Tuning a nanobody against fluorescence recovery protein

The target was fluorescence recovery protein from Cyanobacteriota, which helps switch off photoprotection by the orange carotenoid protein. The binder was a nanobody, a single antibody domain with three binding loops called CDR1, CDR2 and CDR3. Residues are numbered sequentially along each chain, without an antibody numbering scheme.

Target sequence: MQVGETQWSAPERKIANNALEIACQRETDALIREVRKGVGELNAIEDLWRLHDFLSARRHYIDGKYDDSEAGIVFVLAGLVKEGWLSMDELDGLDEAKLAKITALNRFF

Starting nanobody: QVQLVESGGGLVQAGGSLRLSCAASGFTFDILARAWYRQAPGKEREWVAAIFKYGGIIKYADSVKGRFTISRDNAKNTVYLQMNSLKPEDTAVYYCYVLDDDEYWGQGTQVTVSA

Co-folded model of the target and the binder:
Amino acid sequence: MQVGETQWSAPERKIANNALEIACQRETDALIREVRKGVGELNAIEDLWRLHDFLSARRHYIDGKYDDSEAGIVFVLAGLVKEGWLSMDELDGLDEAKLAKITALNRFF
Amino acid sequence: QVQLVESGGGLVQAGGSLRLSCAASGFTFDILARAWYRQAPGKEREWVAAIFKYGGIIKYADSVKGRFTISRDNAKNTVYLQMNSLKPEDTAVYYCYVLDDDEYWGQGTQVTVSA
């Protein structure tokens, strides 16, 4: 392991990529449920424009969020844990240093 | 050995400005985050501003947004906190923070904002 650089083994990359996939599915499933509820509450044209604006904002928030690059993966996972799309248990198999970095970054989300 | 030295604290009247500096030495290549925390008397230490290696993302706590600006000078290995429109509620010890493989804290610098 090189000093000052984070190395990801093939098993660790698999754990991280699976976690990203699961978190993304959870977030998008929740978004779909929220949209179904919002459609049921439409009463006027302004509600429709509000739904449009909501979807546009949420799409921009999600686009690029699930970056699996080695440079970004620790930061992305920390945000996903804080938001509740993952638990730390779902990252079991990452080395202790990576788990510690995720926990430390978590507080900024 | 990572060492962090804060400076720029002091006494200032409400509405005033201060600029904090944090000079760092001994870092490796993989600094993930640089941040400022503060701790008011009788309160838990809280982060106020952070710069991340990833994407150069900058985050602020809600209580300081629009008033505080975090910035860095990589040539001097220094991070700054520009604090404008200071309020008595901003009175605290301000700590420099670095995350690389471990967490590193400065000794703290006192900021006091008088009414």
């Amino acid at each position: 392991m090189q000093v000052g650089e984070t190395q990801w083994s093939a098993p660790e990359r698999k754990i991280a990529n699976n976690a990203l996939e699961i978190a993304c599915q959870r977030e998008t499933d929740a978004l779909i449920r929220e949209v179904r509820k919002g459609v049921g509450e439409l009463n006027a044209i302004e509600d429709l424009w509000r739904l449009h604006d909501f979807l546009s904002a949420r799409r921009h928030y999600i686009d690029g969020k699930y970056d699996d690059s080695e440079a970004g993966i620790v930061f992305v996972l920390a945000g996903l844990v804080k938001e509740g799309w993952l638990s730390m248990d779902e990252l079991d198999g990452l080395d202790e240093a990576k788990l510690a970095k995720i926990t430390a970054l978590n507080r900024f989300f | 050995q990572v060492q962090l030295v804060e400076s720029g604290g002091g006494l200032v009247q409400a509405g005033g400005s201060l600029r904090l500096s944090c000079a760092a030495s001994g870092f490796t290549f993989d600094i993930l985050a640089r941040a400022w925390y503060r701790q008011a008397p009788g309160k838990e230490r809280e982060w106020v501003a952070a710069i991340f290696k990833y994407g150069g993302i900058i985050k602020y706590a809600d209580s300081v947004k629009g008033r505080f600006t975090i910035s860095r000078d990589n040539a001097k290995n220094t991070v700054y906190l520009q604090m404008n429109s200071l309020k008595p509620e901003d009175t605290a010890v301000y700590y420099c923070y670095v995350l690389d493989d471990d967490e590193y804290w400065g000794q703290g610098t006192q900021v006091t904002v008088s009414a």

The site on the target combined helical residues (G72, F75, V76, K101, A104, L105, R107 and F108) with loop residues (V3 to T6, D67, A71 and F109). All the complexes were modeled, and the binding outcomes are predictions drawn from them rather than measurements. Each design was made from the running best, initially the starting nanobody, and compared with it.

The first design changed G to S at position 56 in CDR2, where the glycine made no lasting contact with the target. The result was a large predicted loss, and the model could not place the nanobody with confidence. Contacts do not explain this. Glycine allows backbone angles that other residues resist, so the loop may have needed it to turn.

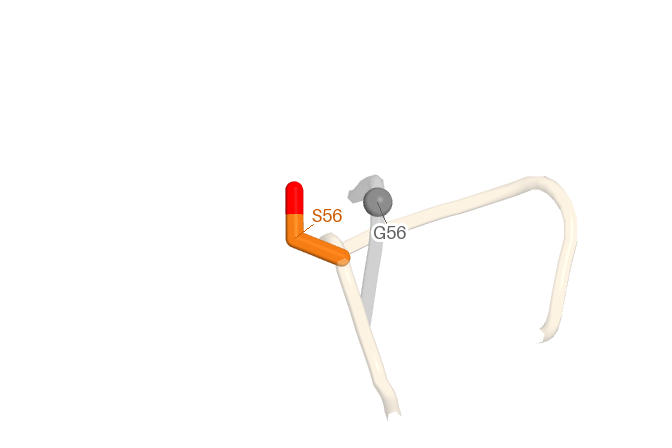
G to S at position 56, with the old side chain gray and the new one orange; target residues, blue in these close-ups, are too distant to appear. Only one of the repeated predictions is pictured each time, with dashes for its possible hydrogen bonds; a bond that most other predictions lack is treated as absent in the text.

Design 2 changed L to M at position 99 in CDR3. The leucine had rested against target A104 and L105. This mutation was expected to hurt badly, and it left no reliable binding pose. Both residues are hydrophobic, so the difference was probably shape: branched leucine may suit this patch better than long, flexible methionine.

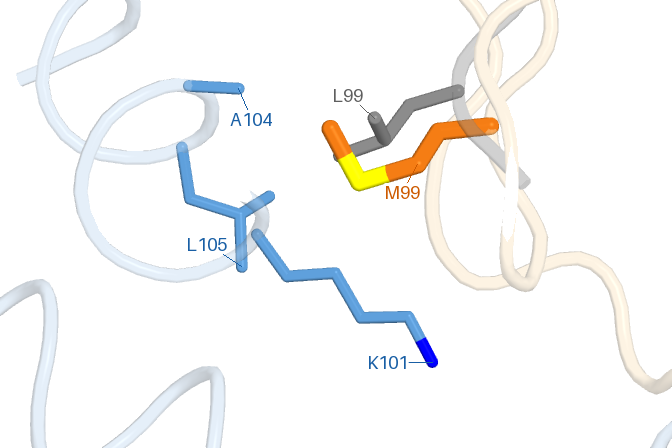
L to M at position 99, beside target K101, A104 and L105.

Design 3 combined L to P at position 32 in CDR1 with E to M at position 103 in CDR3. The leucine had leaned on target K101, and the glutamate had formed a salt bridge with target R107. A large loss was predicted, with the complex left uncertain. Proline could have distorted CDR1, and methionine cannot pair with a positive charge, but their effects could not be separated.

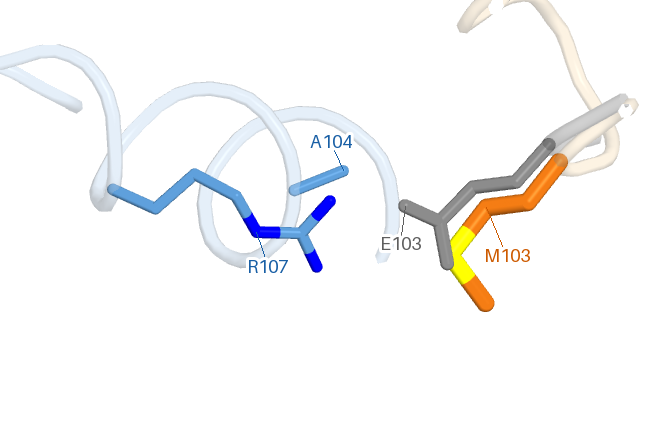
E to M at position 103, overlaid on the earlier design's pose near target A104 and R107.

Design 4 made two mutations, D to S at position 30 in CDR1 and Y to W at position 54 in CDR2. The aspartate had lain against target G4, joined to it by a hydrogen bond between backbones. The tyrosine had hydrogen-bonded to target D67 while touching it, G72, F75 and V76. Together the mutations gave a predicted loss and no trustworthy pose. Tryptophan is bulkier and lacks tyrosine's hydroxyl, which may have mattered, though the serine could also have contributed.

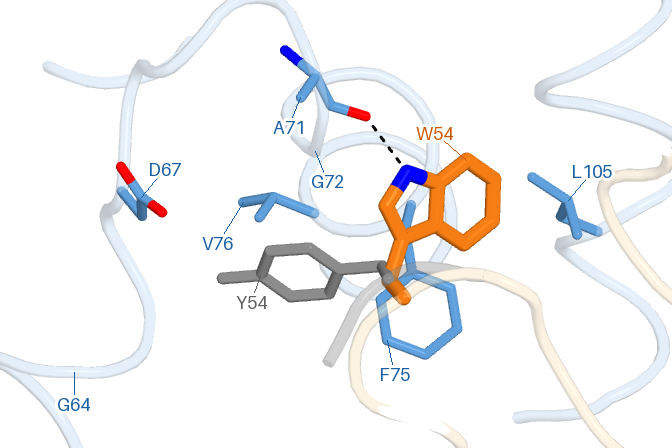
Y to W at position 54, among target residues including D67, G72, F75 and V76.

Design 5 changed D to Y at position 30 alone, at the same backbone contact with target G4. The predicted loss was large, and the nanobody had no well-defined placement. Backbone hydrogen bonds require the chains to approach closely, and a rigid aromatic ring may have been hard to accommodate there.

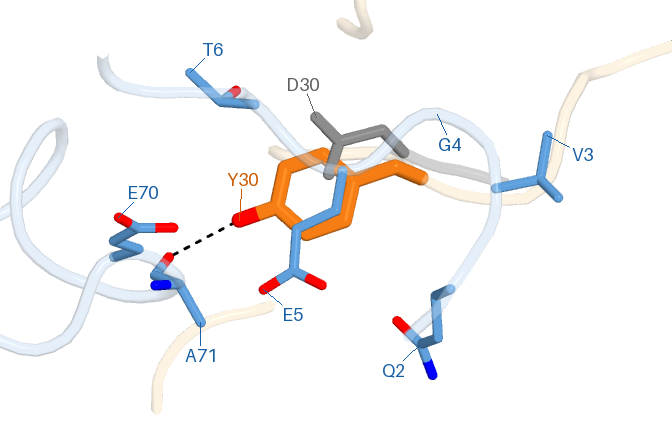
D to Y at position 30, near target Q2 to T6, E70 and A71.

Design 6 changed F to M at position 29 and D to E at position 30. The phenylalanine had only grazed target G4, next to the aspartate's backbone bond. This pair brought a predicted gain and became the running best. Binder M29 now lay against target G4 and E5, while binder E30 kept the backbone bond and also touched E5. Elsewhere, binder Y54 lost contact with target V76. A closer fit along the target's N-terminal stretch may have outweighed the repulsion between E30 and E5, although neither mutation could be credited alone.

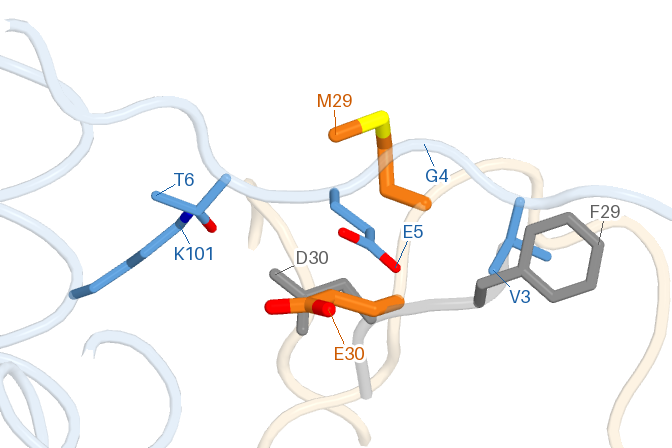
F to M at position 29 and D to E at position 30, with target V3 to T6 and K101.

Design 7 tried L to M at position 99 on this new background, again replacing the leucine that met target A104 and L105. Once more it was expected to hurt. This time there was a pose to inspect, in which methionine reached L105 but no longer A104. That supported the idea that leucine's branch covers the patch more fully.

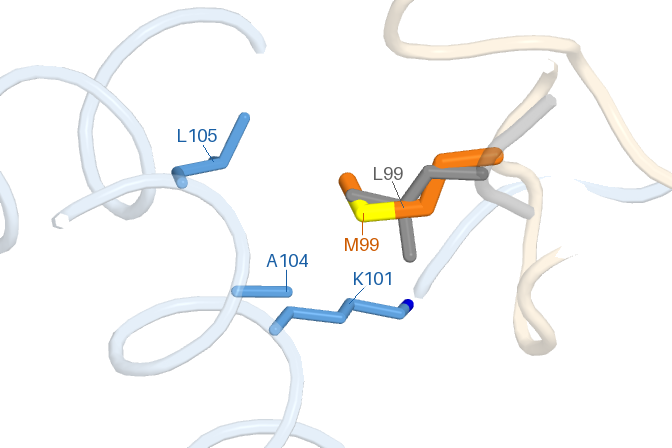
L to M at position 99, with target K101, A104 and L105 nearby.

Design 8 paired M to L at position 29 with F to Y at position 52 in CDR2. The methionine had touched target G4 and E5, and the phenylalanine had nestled among target F75, L105 and F108. The outcome was a large predicted loss, without a dependable model of the complex. Burying a hydroxyl among hydrophobic side chains is costly and offers a plausible cause, but the leucine could not be ruled out.

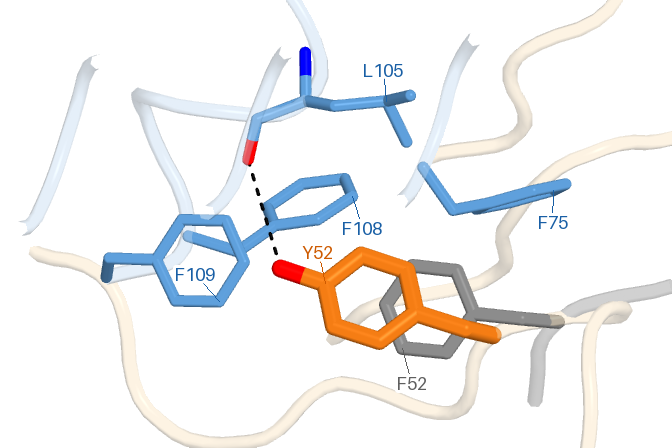
F to Y at position 52, surrounded by target F75, L105, F108 and F109.

Design 9 changed M to H at position 29, the residue lying along target G4 and E5. Predicted binding was essentially unchanged, and the running best kept its methionine. Histidine only brushed G4, and binder T28 lost a backbone hydrogen bond to that residue. Neither contact therefore seemed essential, a reminder that visible interactions need not add much net benefit.

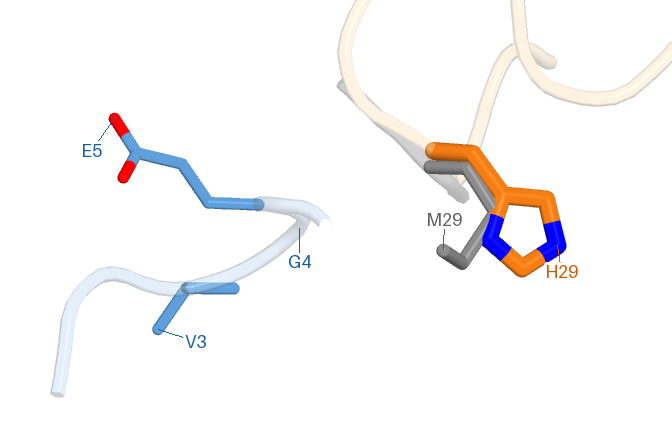
M to H at position 29, beside target V3, G4 and E5.

Design 10 changed F to I at position 27 and A to I at position 33, both in CDR1. The phenylalanine had made slight contact with target M1 and V3, and the alanine with target L105. These mutations were expected to hurt severely, and no convincing pose emerged. Such light contacts explain little. Either residue may have helped shape the loop, or isoleucine may have been too large at position 33.

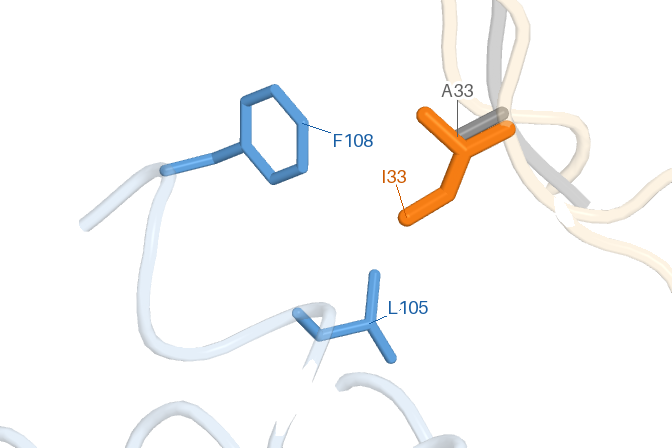
A to I at position 33, near target L105 and F108.

Design 11 combined T to S at position 28 with Y to F at position 54. The threonine had bonded to target G4 through its backbone. The tyrosine had hydrogen-bonded to target D67 and touched it, A71, G72 and F75. A loss was predicted. Serine preserved the backbone bond, whereas phenylalanine kept most of the packing but lost both the D67 bond and the A71 contact. The missing hydroxyl was the likelier cause, consistent with design 4, though neither design isolated position 54.

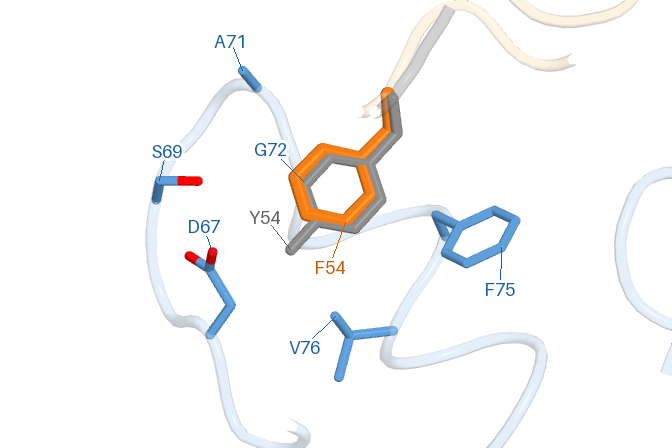
Y to F at position 54, with target residues including D67, A71, G72 and F75.

Design 12 changed L to I at position 32 and A to P at position 33. The leucine had rested on target K101, and the alanine had just reached target L105. The pair produced a large predicted loss and an unresolved binding pose. Isoleucine branches close to the backbone and proline locks it, so either might have disturbed CDR1.

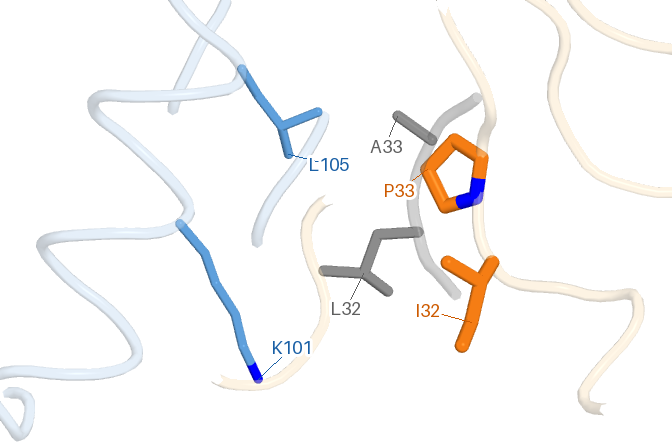
L to I at position 32 and A to P at position 33, overlaid on the earlier design's pose near target K101 and L105.

Design 13 changed F to N at position 52, within the cluster of target F75, L105 and F108. On its own, this was expected to hurt greatly, and the model found no secure placement. Small, polar asparagine probably could neither fill the space nor satisfy its amide there.

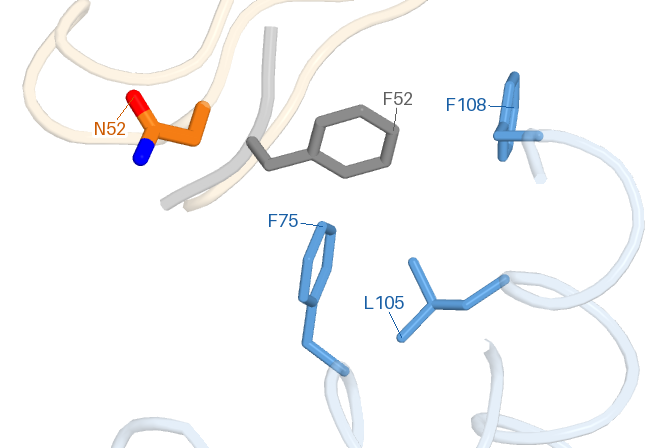
F to N at position 52, overlaid on the earlier design's pose beside target F75, L105 and F108.

Design 14 changed I to G at position 57 in CDR2, where isoleucine had pressed against target F75. The prediction was a large loss. Glycine made no sustained contact, and binder D101 also stopped packing against target K101. Removing the side chain probably uncovered part of F75 and may have loosened the loop.

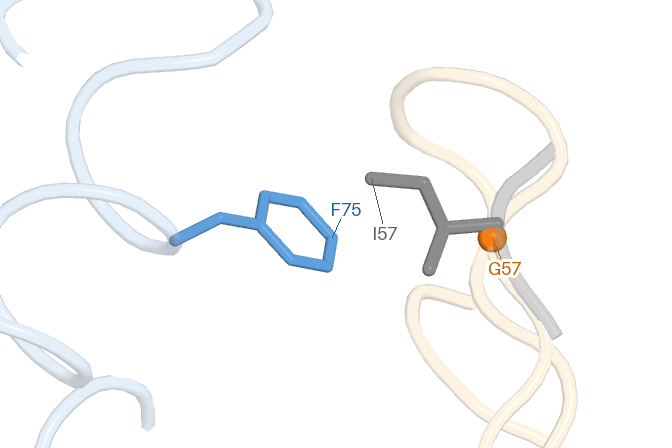
I to G at position 57, next to target F75.

Design 15 changed M back to F at position 29, along with F to L at position 52. The methionine had met target G4 and E5, and the original F52 had met target F75, L105 and F108. The combination was expected to hurt. Binder F29 touched only G4, while binder L52 kept F75 and F108 but exchanged L105 for F109. Binder L32 gained contact with target F75, but binder I57 lost it, binder K59 slipped off target F108, and the T28 backbone bond disappeared. Leucine may have filled the cluster less well than a flat ring, though the reversion shared the possible blame.

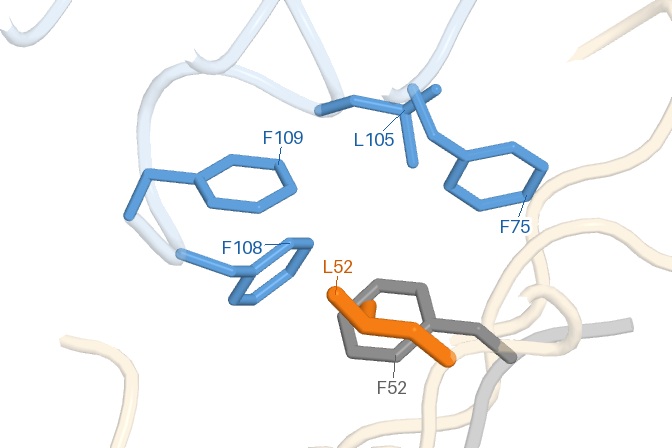
F to L at position 52, among target F75, L105, F108 and F109.

Design 16 changed D to S at position 100 in CDR3, where the aspartate had only skimmed target K101. This gave a predicted gain and became the running best. Serine likewise made little contact. Binder E30 gained a hydrogen bond to the backbone of target T6, while binder D101 lost its salt bridge and packing with target K101. These contacts do not clearly explain the gain. Removing a charge from an acidic loop may have eased internal repulsion or let the nanobody settle differently.

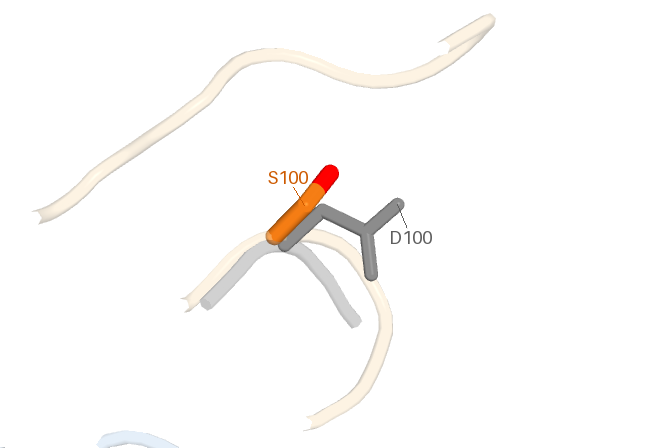
D to S at position 100, with no target residue near enough to be drawn.

Design 16 was the best overall, carrying F to M at position 29, D to E at position 30 and D to S at position 100. It showed a large predicted gain over the start, with moderate confidence in the modeled interface.

Final nanobody: QVQLVESGGGLVQAGGSLRLSCAASGFTMEILARAWYRQAPGKEREWVAAIFKYGGIIKYADSVKGRFTISRDNAKNTVYLQMNSLKPEDTAVYYCYVLSDDEYWGQGTQVTVSA

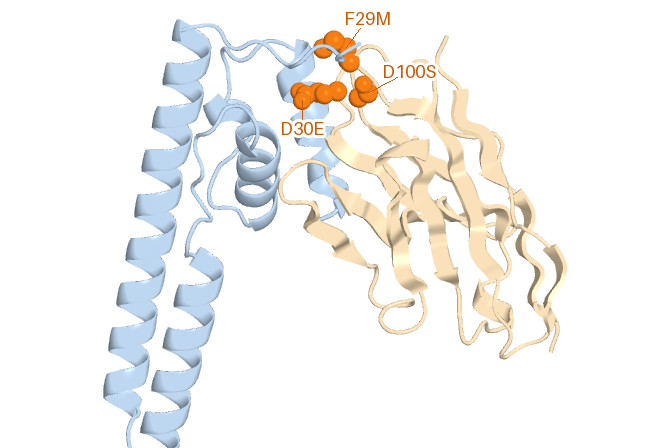
The whole final complex, with the target pale blue, the binder pale orange and the side chains that differ from the start as orange spheres.

For this target, the predictions favor a closely fitted hydrophobic core. They favor phenylalanine at binder position 52 against target F75, L105 and F108, isoleucine at 57 against F75, and branched leucine at 99 against A104 and L105. Binder A35, Y37, W47, A50, K59 and Y97 also surrounded target F108, but were never varied. At the edges, the favored design used Y54 to bond with target D67, E103 to pair with target R107 and L32 to rest on target K101, although these positions were only tested in pairs.

Along the target's N-terminal stretch, the predictions favor glutamate at binder position 30, with methionine or histidine at 29. In CDR3 they prefer serine to aspartate at 100, even without the neighboring salt bridge to target K101. They argue against a polar residue at 52, methionine at 99, glycine at 57 and tyrosine at 30. They also favor keeping G56 and, less certainly, F27 and A33, which may shape the loops despite making little or no contact with the target.